# Polar strands on a helical groove: a minibinder against kinesin light chain

A groove lined with helices poses a mixed chemical problem. Part of its wall is aromatic and rewards greasy side chains that shut out water. Much of the rest is asparagine, serine and threonine, whose polar groups lose their bonds to water when covered and need new partners. Scattered acidic residues add charge. A binder lying in such a groove must change character from one side chain to the next.

The target here was kinesin light chain, the part of the kinesin motor that helps it attach to cargo. The binder was a 70-residue minibinder. Structures and outcomes alike were computed, not measured: each ranking is a prediction taken from a model's score for the interface.

Target sequence: METRKRVLGEEHPDTLSSVDNLVSTFLNQGRWKEAEGLGVQVMETRKRVLGEEHPSTLTSMANLASTFWNQGRWKEAEELGVQVMETRRRVVGEEHPDTLNSMNNLAFTLNSQGRDEEAILLQKKCFRLRKQVLGPQHPYTISSLGVLNEWLPENMGISV

Starting binder sequence: MRSFVLLFQDPNGDFFFIYISADDGDDDDEIRRAAERPLERIRRYERASSGDDDDDDLDDYRILGIRRLQ

A model of the two together, with the target as the first chain:
């Protein structure tokens, strides 16, 4: 009991949330390597303490994937992004906003790799579900529409 | 018009990508201001759905990067 209390101090949710804020600060400052190091540490701690399918663990993985994307590390971003999206789909459902965010982020990663057809198909699904769940005027829905209009040939434009 | 993707952090610590567009002549400051409009709309949608007060000095959304799309 007491030994576990002392070890869990640095693994406390408030401590891990403070590290998340530091990761974001490093990203804002362009300090990619430092952000990645802390991001991996938070993700691995949450996997061990909360489990691999816990919402906070999945957020840590998704954020690390976005960090890789921002560095141009598309394959590493895709690897984590697929794992998060598939886990969220199973655990919270395909229409859950967190799952939809994972679809959106993975679509950007696929597009960055030049896999345009896969990116378009995934973003179309994301747009349809966002429209259904969040409504046609929600900024996320409008964002998905804007991205699709950018990726699709002009003669196949999509309206809200 | 030029297309960009905005990477930002929301108040829960989650990272999001969102599409933004800017005019061809816009400089970096104008592009950053264009990114803040959708963030303000997101903030208002989230505040309205939660029923919390409208504290306007909450800066819980953080821009993490802006990249030109394609």
């Amino acid at each position: 009991m007491e030994t576990r209390k002392r070890v869990l101090g640095e693994e406390h949710p408030d401590t891990l949330s403070s590290v998340d804020n530091l990761v974001s600060t490093f990203l804002n400052q362009g300090r990619w390597k430092e952000a990645e190091g802390l991001g991996v540490q938070v993700m691995e701690t949450r996997k061990r303490v909360l489990g691999e399918e816990h919402p906070s663990t999945l957020t840590s993985m998704a954020n690390l994937a976005s960090t890789f994307w921002n560095q141009g590390r598309w394959k590493e971003a895709e690897e984590l992004g697929v794992q998060v999206m598939e886990t969220r789909r199973r655990v919270v459902g395909e229409e859950h906003p967190d799952t939809l965010n994972s679809m959106n982020n993975l679509a950007f990663t696929l597009n960055s790799q030049g896999r345009d057809e896969e990116a378009i198909l995934l973003q179309k699904k994301c747009f349809r579900l966002r429209k259904q769940v969040l409504g046609p005027q929600h900024p996320y829905t409008i964002s998905s529409l804007g991205v699709l209009n950018e990726w699709l040939p002009e003669n196949m434009g999509i309206s809200v | 018009m030029r297309s960009f993707v905005l990477l930002f952090q929301d108040p829960n610590g989650d990272f999001f990508f969102i599409y933004i567009s800017a005019d061809d002549g816009d400089d970096d400051d104008e592009i950053r201001r264009a990114a803040e409009r959708p963030l303000e709309r997101i903030r208002r949608y989230e505040r309205a759905s939660s029923g919390d007060d409208d504290d306007d000095d909450l800066d819980d959304y953080r821009i993490l990067g802006i990249r030109r799309l394609q």

In the starting model, the binder laid three strands and a helix against the target. Binder residues Val5 and Phe17 met target Trp69 and Phe108, while binder Phe15 sat on target Leu27, Asn63 and Ser66. Farther along the second strand, binder Phe16 touched target Asn101 and Tyr140, and Tyr19 lay against Ser143, Gly146 and Val147. The binder's helix brought Ile42 and Tyr45 to target Pro139, and its third strand placed Arg62 near Ser24 and Arg67 near Trp69 and Asn70. This design was the first baseline.

## The middle strand over Asn63 and Ser66

The first variant combined methionine in place of Phe15, asparagine in place of Tyr19 and asparagine in place of Arg67. It was inferior to the baseline by the score. Met15 kept its contacts with target Leu27 and Asn63 but lost Ser66. Asn67 still touched Trp69, without the side-chain hydrogen bond that Arg67 had made to the backbone of Asn70. Asn19 kept Ser143 and Val147 but no longer met Gly146, and that shorter reach may have contributed to the weaker prediction.

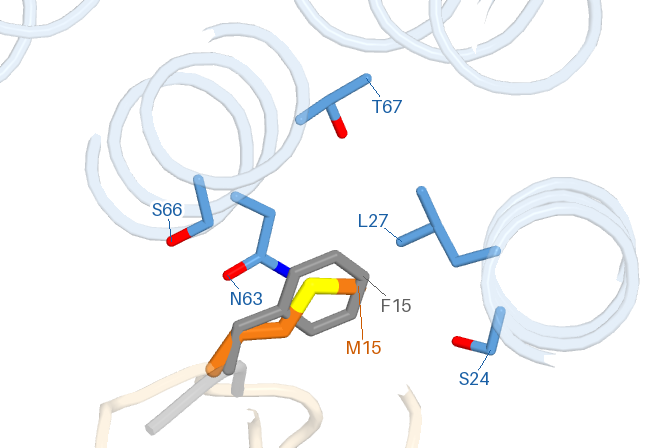
Methionine in place of Phe15, with target Leu27, Asn63 and Ser66; the old side chain is gray, the new one orange and the target's residues blue. These views use one predicted model apiece and draw its polar contacts as dashes; a bond that most other predictions lack is treated as absent in the text.

The next variant placed arginine at Gln9 and aspartate at Phe15. By the score it was superior, and it became the new baseline. Arg9 kept the hydrogen bond to target Ser24 and added contact with Asn63. Asp15 gave up Leu27 but stayed against Asn63 and Ser66, with a new hydrogen bond to Ser66. An acidic side chain can bond to serine where phenylalanine cannot, which may have helped, though the two changes were not separated.

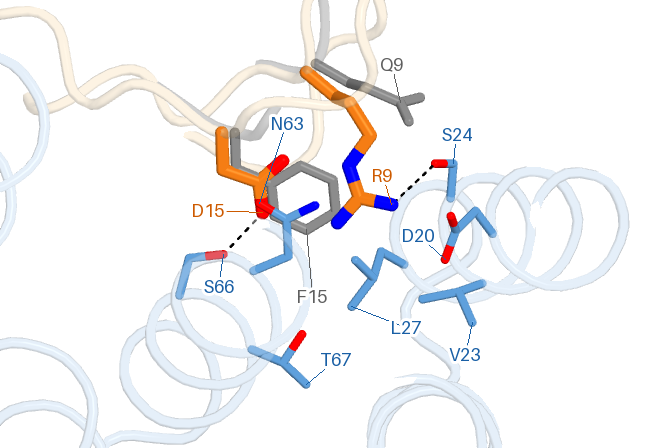
Aspartate in place of Phe15 and arginine in place of Gln9, near target Ser24, Asn63 and Ser66.

## The helix at Pro139 and the strands beside it

Phenylalanine in place of Ile42 was then paired with glutamine in place of Arg62. The variant was expected to be a weaker binder than the baseline. Phe42 touched the same target residues as Ile42 had, Pro139 and Tyr140, so the listed contacts showed no fault there. Gln62 only grazed Ser24, where Arg62 had rested firmly, and this shorter, uncharged side chain is one possible cause.

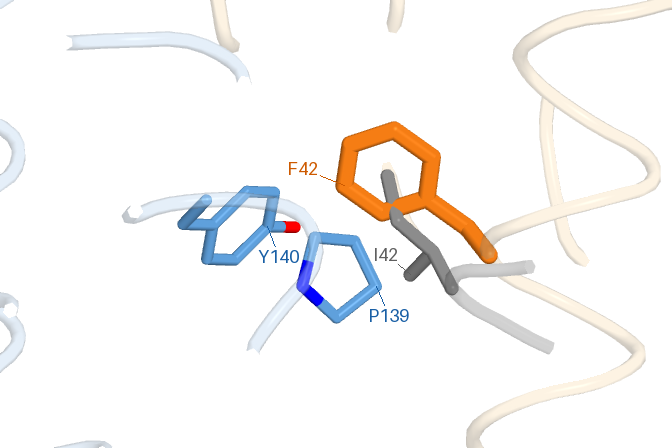
Phenylalanine in place of Ile42, beside target Pro139 and Tyr140.

Another variant carried asparagine in place of Asp15, methionine in place of Tyr19 and arginine in place of Leu69. It was much inferior by the score. Asn15 still formed hydrogen bonds to Asn63 and Ser66, and Arg69 exchanged contacts with Phe108 and Glu150 for a salt bridge to Glu150. Met19 lost Ser143, Gly146 and Val147, including the backbone hydrogen bond to Ser143, and touched only Glu150 and Trp151. That lost anchorage probably mattered, but no single change can be blamed.

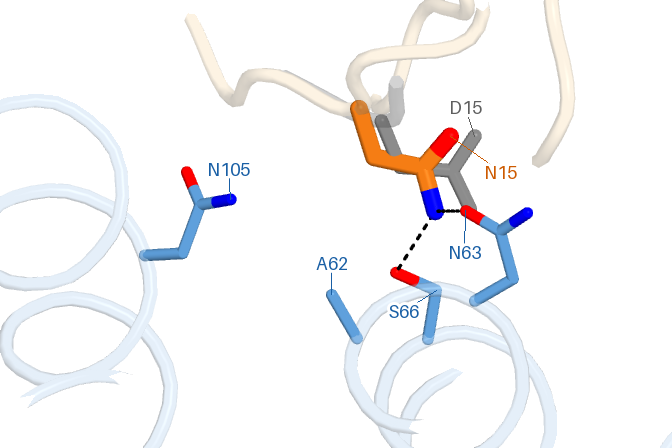
Asparagine in place of Asp15, with target Asn63, Ser66 and Asn105.

Glutamate in place of Arg9 and leucine in place of Ile42 came next. This variant, too, was inferior to the baseline. Leu42 kept both Pro139 and Tyr140. Glu9 held the hydrogen bond to Ser24 but lost contact with Asn63. Because target Asp20 lies in the same neighborhood, reversing the charge at position 9 may have introduced some repulsion.

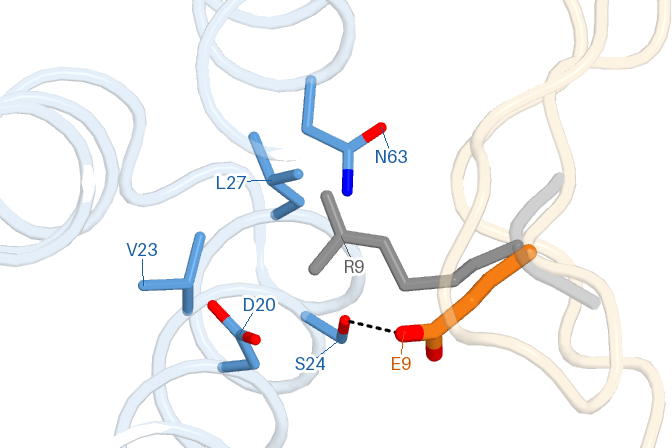
Glutamate in place of Arg9, near target Asp20, Ser24 and Asn63.

The following variant had glutamate in place of Asp15 and isoleucine in place of Tyr45. It fell far below the baseline and was expected to be a much weaker binder. Glu15 kept the charge and the hydrogen bond to Ser66, yet lost its backbone hydrogen bond to Asn63. Ile45 reached Pro139 but not His138, and could not replace tyrosine's hydrogen bond to the backbone of Gln137. The lost cover over His138 is a plausible part of the cause.

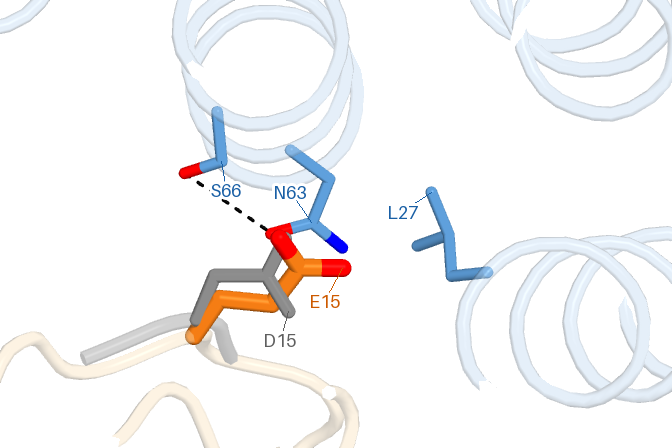
Glutamate in place of Asp15, with target Leu27, Asn63 and Ser66.

## The aromatic patch at Trp69 and Phe108

Leucine in place of Phe17 was tested with alanine in place of Arg67. The score put this variant level with the baseline, which stayed in place. Leu17 still met Trp69, Asn105 and Phe108, losing only Ser66. Ala67 kept Trp69 but gave up arginine's hydrogen bond to the backbone of Asn70. Leucine is smaller than phenylalanine but just as nonpolar, which may be why so little changed.

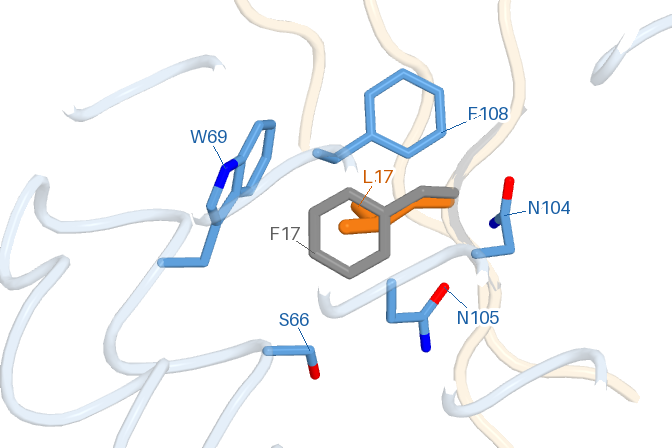
Leucine in place of Phe17, against target Trp69, Asn105 and Phe108.

A further variant changed three alternating and adjoining positions of the second strand: histidine in place of Phe16, methionine in place of Phe17 and lysine in place of Tyr19. It was superior by the score and replaced the baseline. His16 stayed on Asn101 and Tyr140 and added hydrogen bonds to both. Met17 kept every side-chain contact of Phe17, from Ser66 to Phe108. Lys19 retained its backbone bond to Ser143 and its contacts with Gly146 and Val147, but not the contact with Glu150. Histidine's polarity suits an asparagine and a tyrosine, yet the gain belonged to the three changes together.

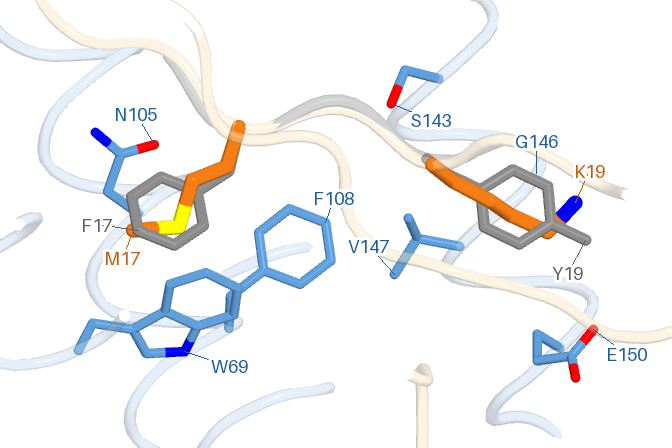
Methionine in place of Phe17 and lysine in place of Tyr19, with target Trp69, Phe108, Ser143 and Gly146.

## The charged rim at Asp98 and Asn111

Lysine in place of Asp14 and arginine in place of Gln70 then altered the rim. Against the new baseline, the variant scored about the same. Lys14 turned a clash of like charges with target Asp98 into a salt bridge, at the cost of a hydrogen bond to Thr59. Arg70 gained Asn111 and a salt bridge with Asp116. Charges at an exposed edge are already well served by water, which may explain why these additions counted for little.

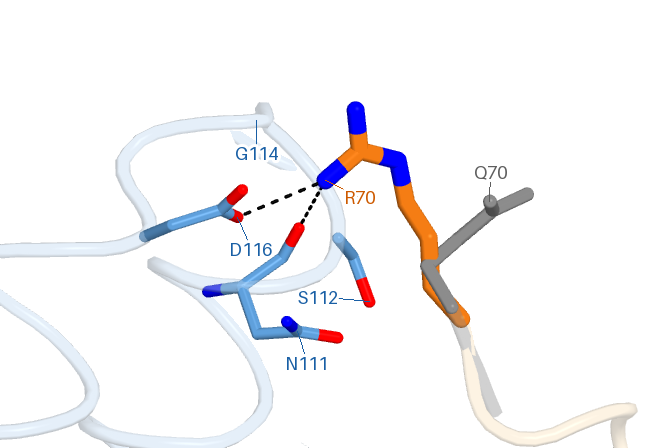
Arginine in place of Gln70, near target Asn111 and Asp116.

Valine in place of Ile18 was joined with lysine in place of Arg62. This variant, again, was predicted to bind about as well as the baseline. Val18 touched the same Tyr140 and Ser143, and Lys62 held Ser24 while losing the hydrogen bond to Thr25. Both changes were conservative: valine is a slightly smaller relative of isoleucine, and lysine preserves the positive charge.

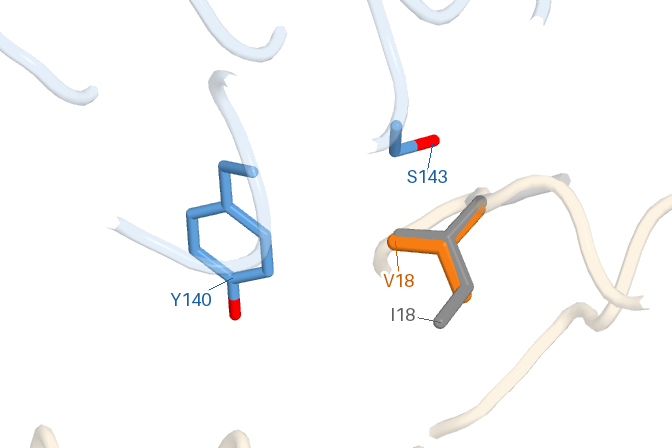
Valine in place of Ile18, beside target Tyr140 and Ser143.

The rim changes returned as lysine in place of Asp14 and arginine in place of Gln70, now with valine in place of Ile18. The result was another near tie by the score. The salt bridges to Asp98 and Asp116 formed again, and Val18 again kept Tyr140 and Ser143. Adding valine to the earlier pair made no evident difference, in keeping with its close likeness to isoleucine.

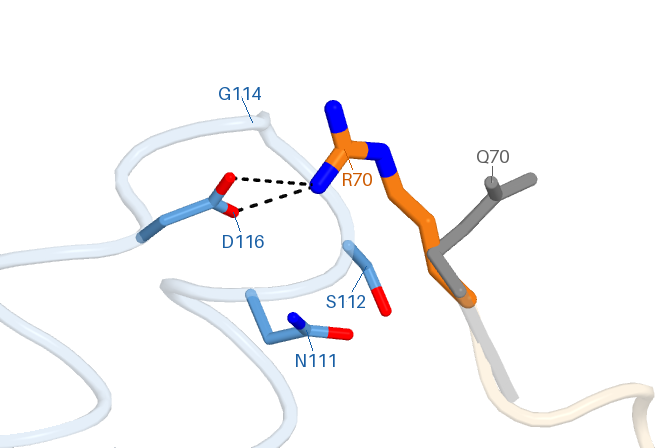
Arginine in place of Gln70, with target Asn111 and Asp116, in the variant that also carried the changes at Asp14 and Ile18.

## Between the aromatic patch and Tyr140

Leucine in place of Met17, asparagine in place of Tyr45 and leucine in place of Ile63 made up the next variant. It was inferior by the score. Leu17 lost Ser66 but held Trp69, Asn105 and Phe108; Leu63 kept its backbone hydrogen bond to Asn28. Asn45 lost both His138 and the hydrogen bond to the backbone of Gln137. Small, polar asparagine covers less surface than tyrosine, a likely contributor to the drop.

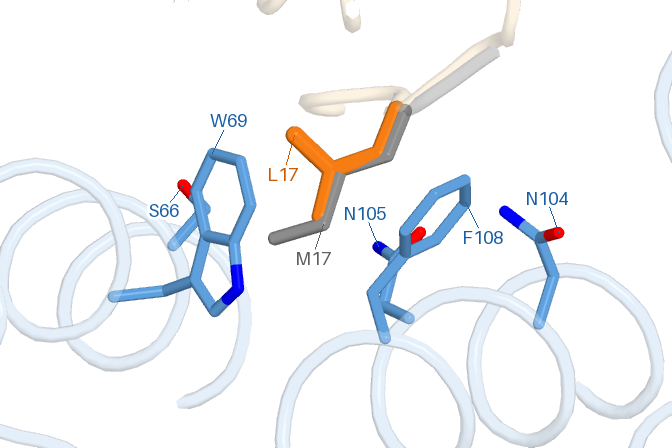
Leucine in place of Met17, with target Ser66, Trp69 and Phe108.

A variant with methionine in place of Leu7, leucine in place of Ile63 and asparagine in place of Arg67 was also expected to be a weaker binder than the baseline. Met7 met the same Ser66, Trp69 and Asn70 as Leu7, and Leu63 kept its backbone bond to Asn28. Asn67 still touched Trp69 and hydrogen-bonded to Asn70. With so much preserved, the contacts do not explain the decline.

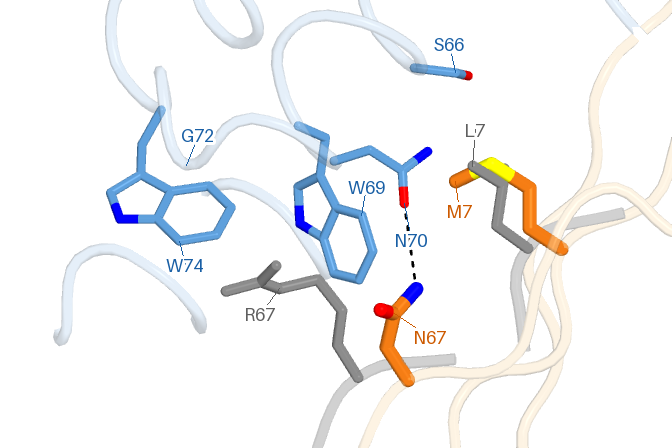
Methionine in place of Leu7 and asparagine in place of Arg67, around target Trp69 and Asn70.

Serine in place of Arg9 and tyrosine in place of His16 followed. The variant was level with the baseline. Ser9 lost Asn63 and hardly met Ser24, while Tyr16 stayed on Asn101 and Tyr140 without histidine's hydrogen bonds. Tyrosine's broad aromatic ring may have made up for them, though a change at the neighboring strand clouds that reading.

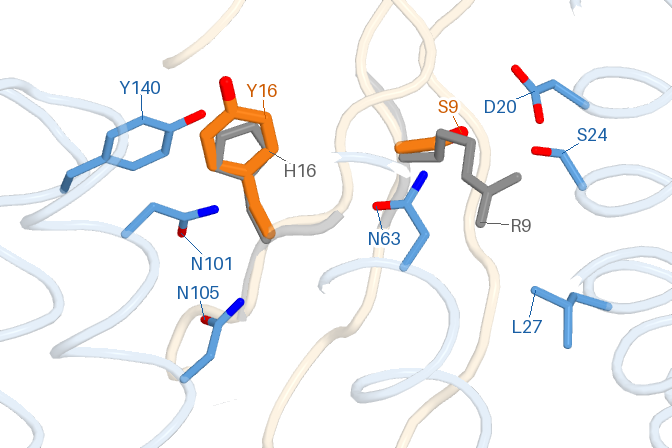
Tyrosine in place of His16 and serine in place of Arg9, with target Ser24, Asn63, Asn101 and Tyr140.

Leucine in place of Ile18 and methionine in place of Ile42 gave an inferior variant by the score. Met42 preserved contact with Pro139 and Tyr140. Leu18 kept Tyr140 but lost Ser143, and Tyr45, itself unchanged, lost its hydrogen bond to the backbone of Gln137. Leucine branches farther from the backbone than isoleucine, a difference in shape that may account for the lost serine contact.

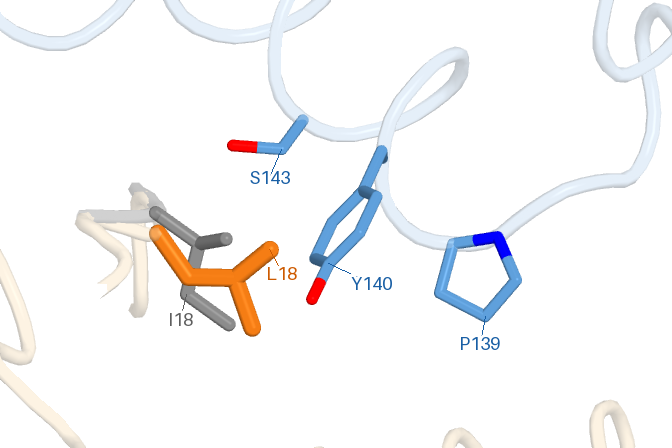
Leucine in place of Ile18, near target Tyr140 and Ser143.

## The outer strands and the helix edge

Arginine in place of Phe8, glycine in place of Arg41 and methionine in place of Ile66 were introduced together. The score placed this variant below the baseline. Phe8 had rested on target Tyr140; Arg8 found no lasting partner. Gly41 grazed Pro139 much as Arg41 had, and Met66 came only lightly near Asn70. Trading an aromatic side chain for a charged one beside Tyr140 is a reasonable suspect, unproven in this mixture.

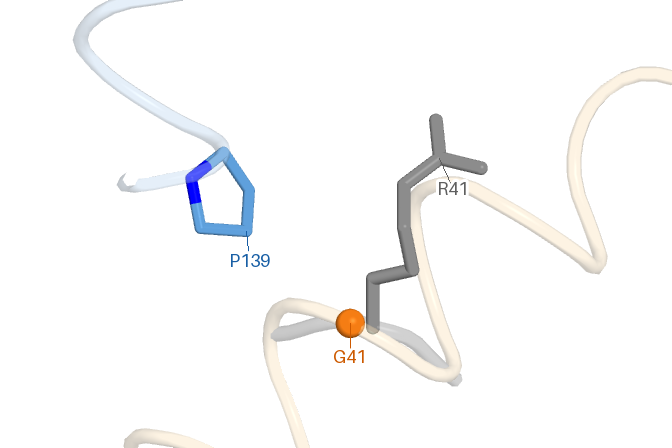
Glycine in place of Arg41, beside target Pro139.

Next, leucine replaced Tyr45 and methionine replaced Leu64. By the score, nothing much changed. Leu45 lost tyrosine's hydrogen bond to the backbone of Gln137 but still covered His138 and Pro139. Met64 kept Leu27 and its backbone bond to Asn70. Retained nonpolar cover probably offset the missing hydrogen bond.

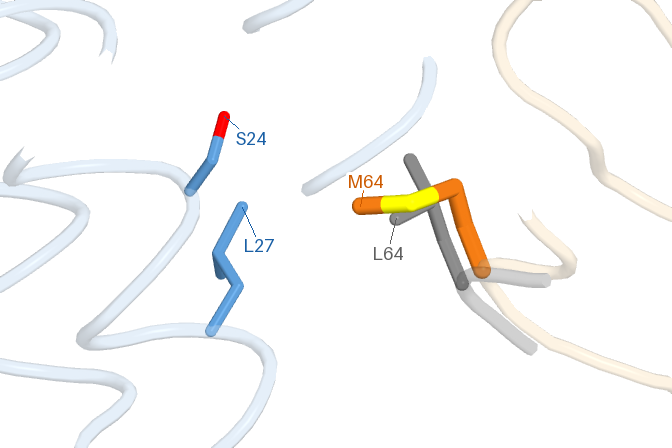
Methionine in place of Leu64, with target Ser24 and Leu27.

The last variant set valine in place of Ile18 and valine in place of Ile63. It, too, matched the baseline closely. Val18 kept Tyr140 and Ser143, whereas Val63 only brushed Asn28 and lost its backbone hydrogen bond there. Valine's similarity to isoleucine in shape and polarity fits the small effect.

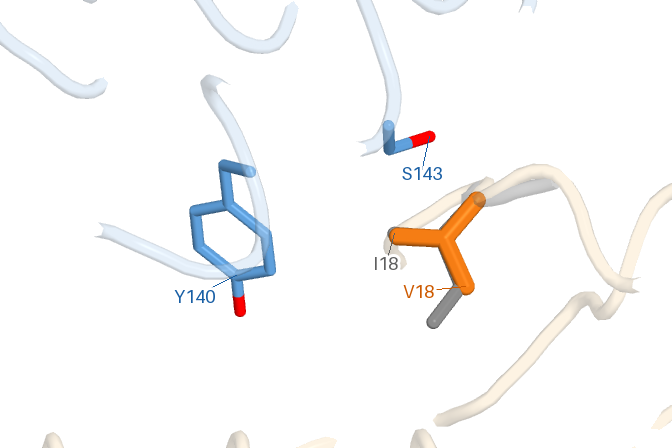
Valine in place of Ile18, beside target Tyr140 and Ser143, in the variant that also changed Ile63.

## The design that remained

The best design overall was the baseline set by the variant with His16, Met17 and Lys19, which also carried Arg9 and Asp15 from the earlier gain. It was predicted to be a stronger binder than the starting design, and its modelled interface was confident.

Final binder sequence: MRSFVLLFRDPNGDDHMIKISADDGDDDDEIRRAAERPLERIRRYERASSGDDDDDDLDDYRILGIRRLQ

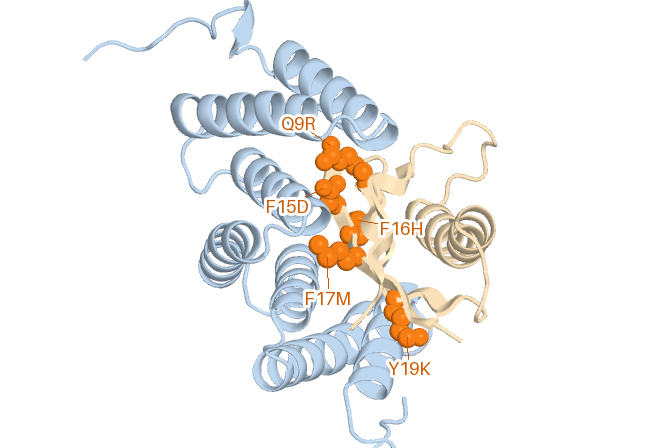
The whole final complex, with the target pale blue, the binder pale orange and the side chains that differ from the start shown as orange spheres.

## What this target wants from a binder

The predictions favor a second strand that changes character along its length. At position 15, facing target Asn63 and Ser66, they favor aspartate. Asparagine and glutamate also hydrogen-bonded to Ser66 yet appeared in much weaker variants, so polarity alone is not enough; other changes accompanied each test. Position 16, at Asn101 and Tyr140, suits histidine, with tyrosine a near equal. Position 17 needs a nonpolar side chain against Trp69 and Phe108: methionine belonged to the best design, and leucine gave mixed results.

Position 18 accepts isoleucine or valine, while leucine is doubtful. At position 19, lysine is favored, and asparagine and methionine, which both lost Gly146, are better avoided.

On the helix, isoleucine is the safest choice at position 42, since phenylalanine, leucine and methionine all came with weaker predictions, though never alone. Position 45 wants a side chain large enough to cover His138 as well as Pro139. Tyrosine does this and leucine seems able to, but isoleucine and asparagine did not.

Elsewhere the demands are looser. Position 9 tolerates arginine or serine, but glutamate is a risk near Asp20. Arginine or lysine suits position 62. Position 8 should probably stay aromatic beside Tyr140. Extra salt bridges at the rim, from positions 14 and 70, appear harmless but bring little expected gain. Since every variant combined changes, these preferences are best taken as starting points for testing one position at a time.